Client: The target is bacterial ribonuclease VapC.

Target sequence: MIAIDTNVLLRYLLRDDEGQAERARRVIEGGERVLITDVVLAETVWTLAGRRYRATRADLIDLIHNLLQDANLRFEDDEVVWSALQAYRRTEADFADALIACKAEKLAAAGDELSTVYTFDDVALQLPGTAKP

Starting nanobody, numbered sequentially along its chain: QVQLQESGGGLVQAGGSLRLSCAASGYTVSTGSMGWYRQAPGKEREFVAAIYRNGVTNYADSVKGRFTISRDNAKNTVYLQMNSLKPEDTAVYYCAASRGFYFAKAYWGQGTQVTVSS

Consultant: All structures and binding outcomes here are a model's predictions, not measurements.

Client: What does the first step, V56A with A104K, do?

Consultant: It is predicted to weaken binding greatly. The binder's Val56, in CDR2, only grazes the target, whereas Ala104, in CDR3, rests against target Tyr12 and shares a backbone hydrogen bond with target Leu13. A long, charged lysine may not fit there, but the variant has no reliable pose and either edit could be responsible.

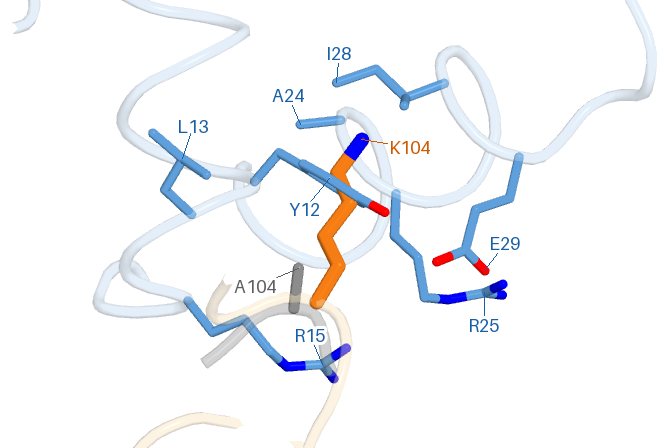
A104K is laid onto the earlier pose near target Tyr12 and Leu13, with the old side chain gray, the new one orange and target residues blue. The close-ups each come from a single predicted structure, whose polar contacts are dashed; the description keeps to bonds found in a majority of the models.

Client: And F103Y with K105N, both in CDR3?

Consultant: The pair ranks far below the start. Binder Phe103 lies against target Arg15 and bonds backbone to backbone with target Leu13, while binder Lys105 makes only glancing contact. The variant cannot be placed with confidence. I suspect the added hydroxyl, though this step does not isolate it.

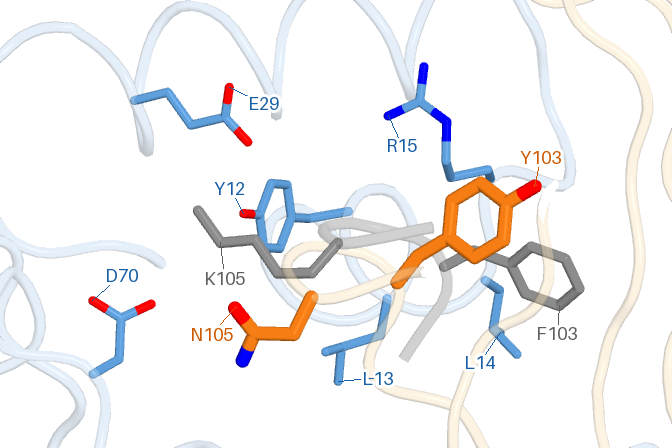
F103Y and K105N are shown with target Tyr12, Leu13, Arg15 and Asp70.

Client: What about Y52N with Y102R?

Consultant: Predicted binding is sharply reduced. The binder's Tyr52, in CDR2, meets target Leu14 and Tyr53. Its Tyr102, in CDR3, sits among target Leu13, Leu63, Asn66 and Leu67 and hydrogen-bonds to Asp70. Polar or charged replacements probably suit these largely hydrophobic patches poorly, and no dependable pose emerges.

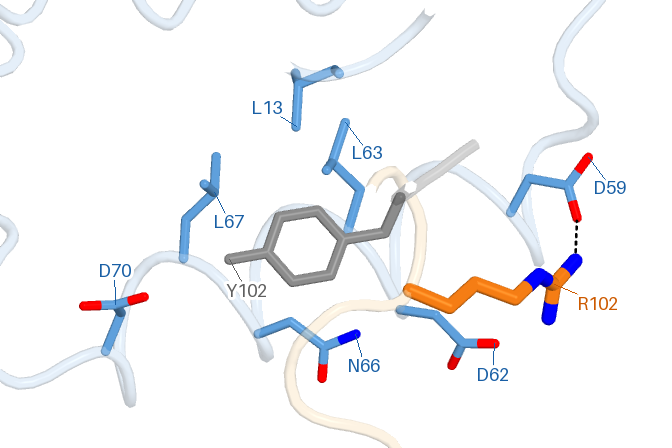
Y102R is shown with target Leu13, Leu63, Leu67 and Asp70.

Client: How does T31S fare?

Consultant: Predicted binding is essentially unchanged, and the edit is not kept. Neither threonine nor serine at this CDR1 position holds a contact with the target. Elsewhere, binder Arg53 stops packing against target Asp59, at no evident cost.

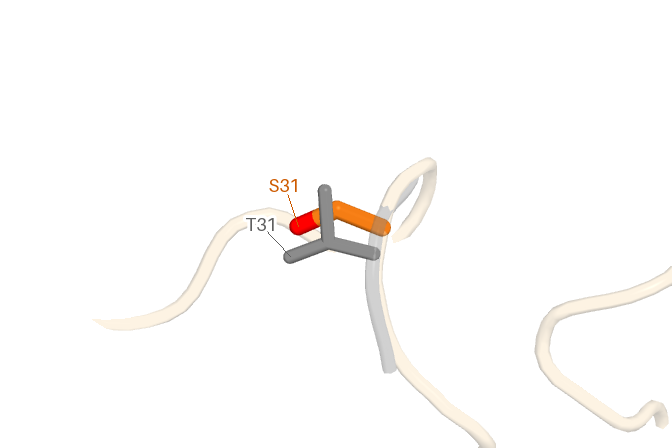
T31S is shown with no target residue close enough to draw.

Client: What happens with S33A and Y102F?

Consultant: The design ranks lower than the start. Binder Ser33, in CDR1, has no lasting target contact, and phenylalanine at 102 lacks the hydroxyl that bonds to target Asp70. The new pose is uncertain, so the contacts cannot tell us whether one edit or the combination is at fault.

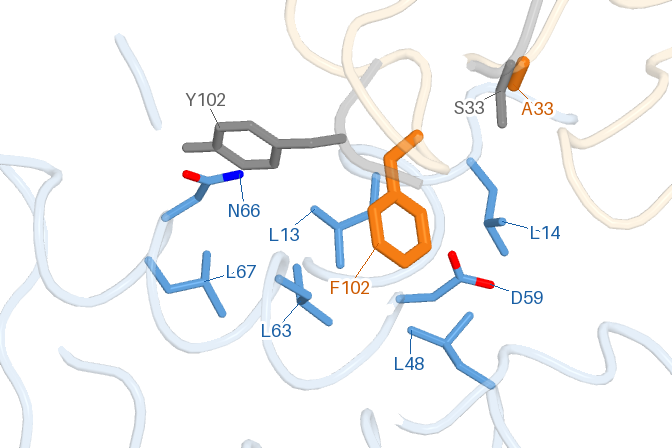
Y102F and S33A are shown with target Leu13, Leu48, Asp59 and Leu63.

Client: And N58D with F101V?

Consultant: Together they are predicted to weaken binding severely. Binder Asn58, in CDR2, hydrogen-bonds to target Asp16, which an aspartate could repel. Binder Phe101, in CDR3, covers target Leu14, Tyr53, Ala55 and Asp59, a span probably too wide for valine. Either could explain why no convincing pose remains.

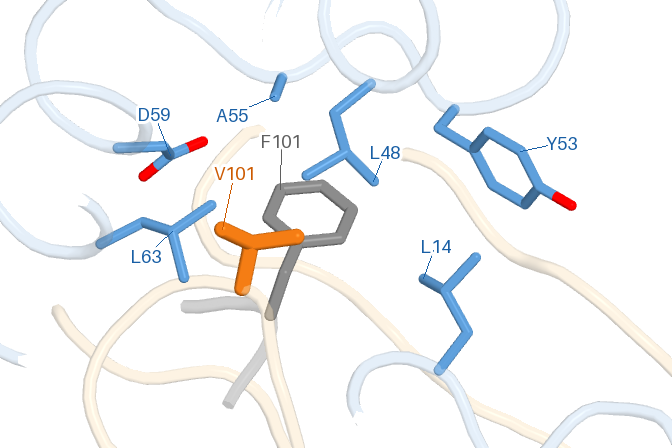
F101V is shown with target Leu14, Tyr53, Ala55 and Asp59.

Client: What does Y52I do alone?

Consultant: It ranks lower, so the start is still the running best. The binder loses the ring that lies against target Leu14 and Tyr53, and its placement becomes unclear. Isoleucine is hydrophobic too, which suggests that a flat aromatic shape matters here.

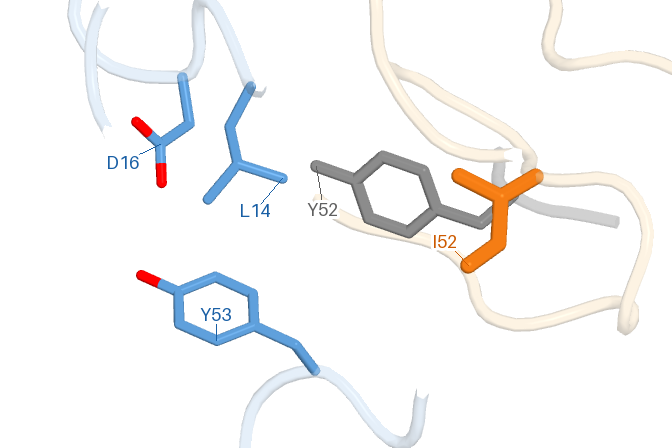
Y52I is shown with target Leu14, Asp16 and Tyr53.

Client: How about N54A with Y102W?

Consultant: Predicted binding is reduced. Binder Asn54, in CDR2, hydrogen-bonds to the backbone of target Tyr53 and Arg54, which an alanine side chain cannot do. Tryptophan at 102 may also crowd the target's leucines. With both changed and no trustworthy pose, I cannot separate these explanations.

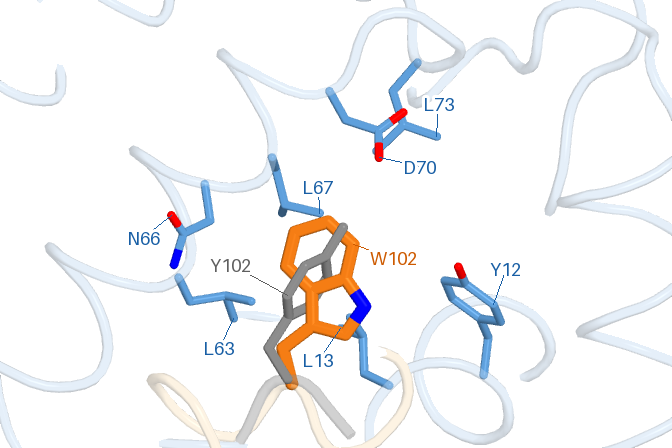
Y102W is shown with target Leu13, Leu63, Leu67 and Asp70.

Client: And T57V?

Consultant: It ranks about level with the start and is not carried forward. Although this CDR2 position adjoins binder Asn58, neither side chain steadily touches the target. That may be why trading a hydroxyl for a methyl matters so little.

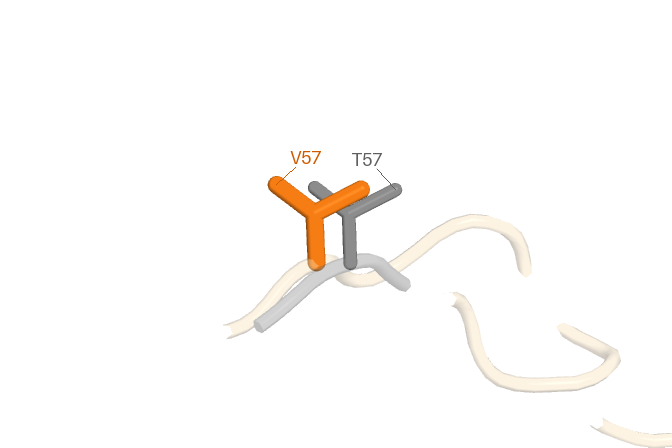
T57V is shown with no target residue within drawing range.

Client: What about F103Y by itself?

Consultant: That edit alone is predicted to weaken binding greatly, so it could account for the earlier result with K105N. Binder Phe103's ring lies against target Arg15, and with tyrosine there is no reliable pose. The hydroxyl may lack room, or be buried without a hydrogen-bond partner.

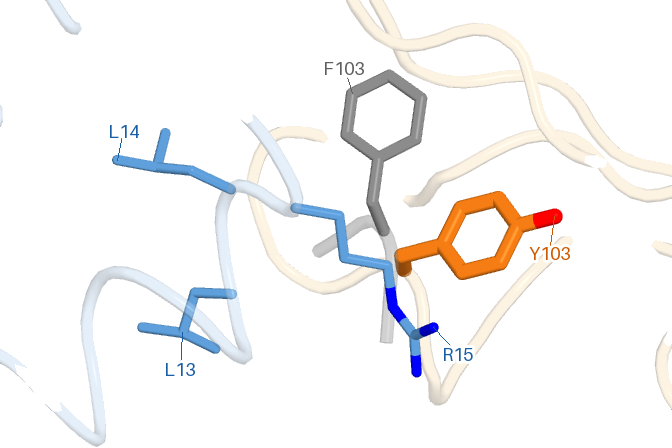
F103Y is shown with target Leu13, Leu14 and Arg15.

Client: How do S98G and Y102F fare together?

Consultant: Predicted binding is improved, and this becomes the running best. Binder Phe102 keeps target Leu13 and Leu63 but exchanges Asn66, Leu67 and the Asp70 hydrogen bond for Leu48 and Asp59. Without its hydroxyl, the ring may settle better among these helical leucines. Position 98, in CDR3, has no steady contact before or after, though glycine could let the loop adjust. Since Y102F ranks lower alongside S33A, its context seems to matter, and neither edit earns sole credit.

Elsewhere, binder Phe47 gains target Asp17, and binder Glu44 no longer holds its charge near that of target Glu22. Binder Arg53 loses its packing against target Asp59 and its salt bridge to Asp62.

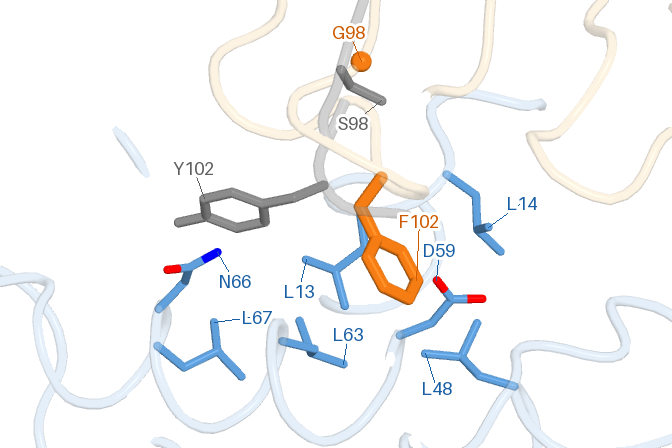
Y102F and S98G are shown with target Leu13, Leu48, Asp59 and Leu63.

Client: From there, what do Y52R and A104P do?

Consultant: They rank far below the running best. Arginine replaces the binder's ring against target Leu14 and Tyr53 with a flexible, charged chain. Proline replaces the alanine against target Tyr12, restricting the backbone and removing its amide hydrogen. Both are plausible costs, but the variant's pose is unresolved.

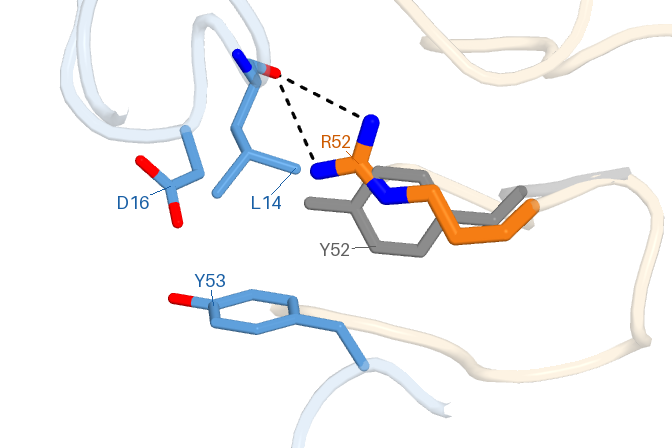
Y52R is shown with target Leu14, Asp16 and Tyr53.

Client: And F103L with A104P?

Consultant: Predicted binding falls steeply, and the running best stands. Binder Phe103 now lies against target Leu14 and Arg15, with its backbone bonded to Leu13. Leucine may fill that space poorly, and a neighboring proline may distort the backbone pairing. No firm pose emerges, and proline's own share is unknown because it comes paired both times.

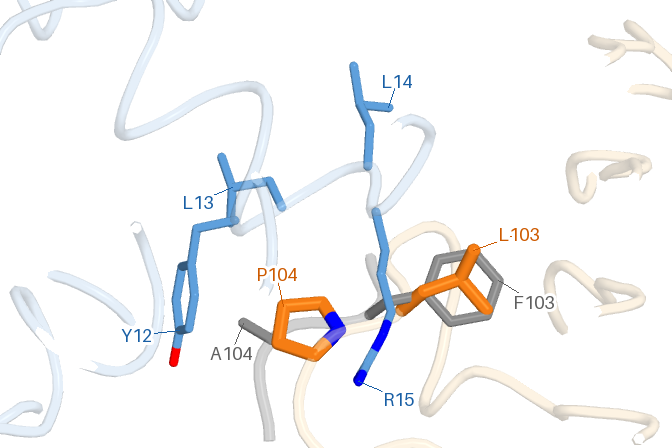
F103L and A104P are shown with target Tyr12, Leu13, Leu14 and Arg15.

Client: What about R53S with V56L, both in CDR2?

Consultant: The pair ranks higher, and both edits are carried forward. Binder Val56 only brushes target Arg52, while the longer Leu56 reaches target Tyr53 and Arg54. Binder Ser53 gives up arginine's salt bridge and merely skims target Asp59. Added hydrophobic contact may outweigh that loss, though the edits are not separated. Meanwhile, binder Ala104 regains the backbone bond to target Leu13 seen at the start, and binder Tyr52 loses contact with target Leu14.

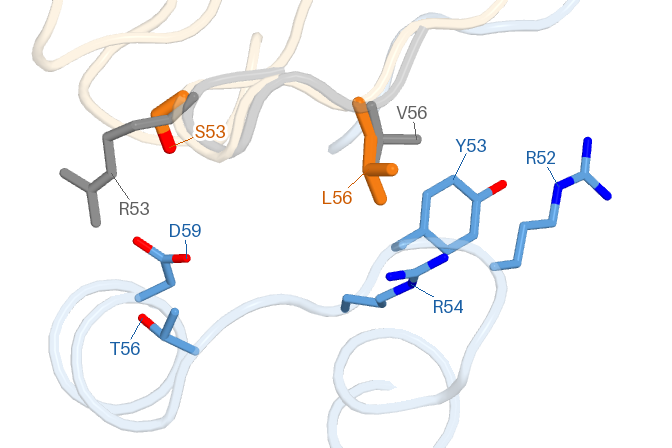
V56L and R53S are shown with target Arg52, Tyr53, Arg54 and Asp59.

Client: What does Y52F do?

Consultant: It is predicted to strengthen binding and is kept. Where binder Tyr52 rests only on target Tyr53, Phe52 also meets Leu14 and Asp16. Binder Asn58 recovers its hydrogen bond to target Asp16, while binder Leu56 loses target Arg54. Dropping the hydroxyl probably lets the ring seat better, whereas the lower-ranked asparagine, isoleucine and arginine variants all lack a ring.

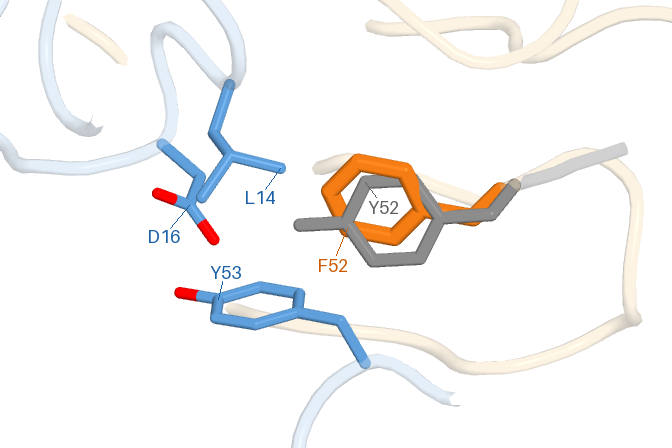
Y52F is shown with target Leu14, Asp16 and Tyr53.

Client: Which design is best overall?

Consultant: The one carrying Y52F, R53S, V56L, S98G and Y102F. It ranks far above the start, with a confidently predicted interface.

Final sequence: QVQLQESGGGLVQAGGSLRLSCAASGYTVSTGSMGWYRQAPGKEREFVAAIFSNGLTNYADSVKGRFTISRDNAKNTVYLQMNSLKPEDTAVYYCAAGRGFFFAKAYWGQGTQVTVSS

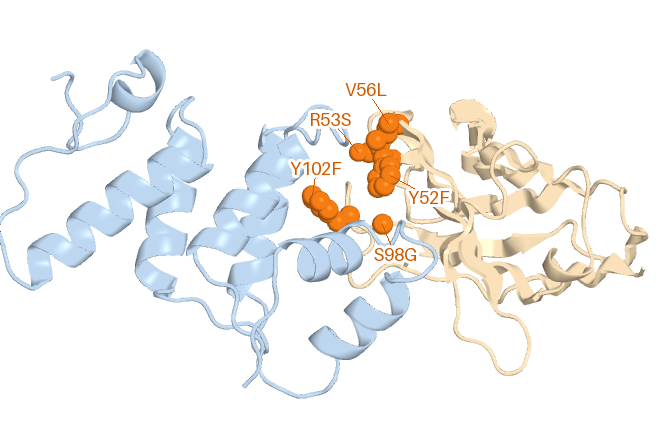
The final complex shows the target in pale blue and the binder in pale orange, with side chains that differ from the start as orange spheres.

Client: So what does this target want from a binder?

Consultant: The predictions favor phenylalanines at binder positions 52, 101, 102 and 103, over the target surface around Leu13, Leu14, Leu48, Tyr53 and Leu63. They favor a small alanine at 104, with the backbone of 103 and 104 bonded to target Leu13. Phe102 is favored together with Gly98, and Leu56 together with Ser53.

Around that core, the modelled binder keeps hydrogen bonds from Asn54 to the target backbone and from Asn58 to target Asp16, and its Lys105 forms a salt bridge with target Asp70. The unedited framework also takes part, with Tyr37 and Trp108 against target Arg15 and Glu44 paired with target Arg26.

The clearest things to avoid are tyrosine at 103 and loss of the ring at 52. On the weaker evidence of paired edits, the predictions also discourage lysine or proline at 104, leucine at 103, arginine or tryptophan at 102, valine at 101, alanine at 54 and an acid at 58.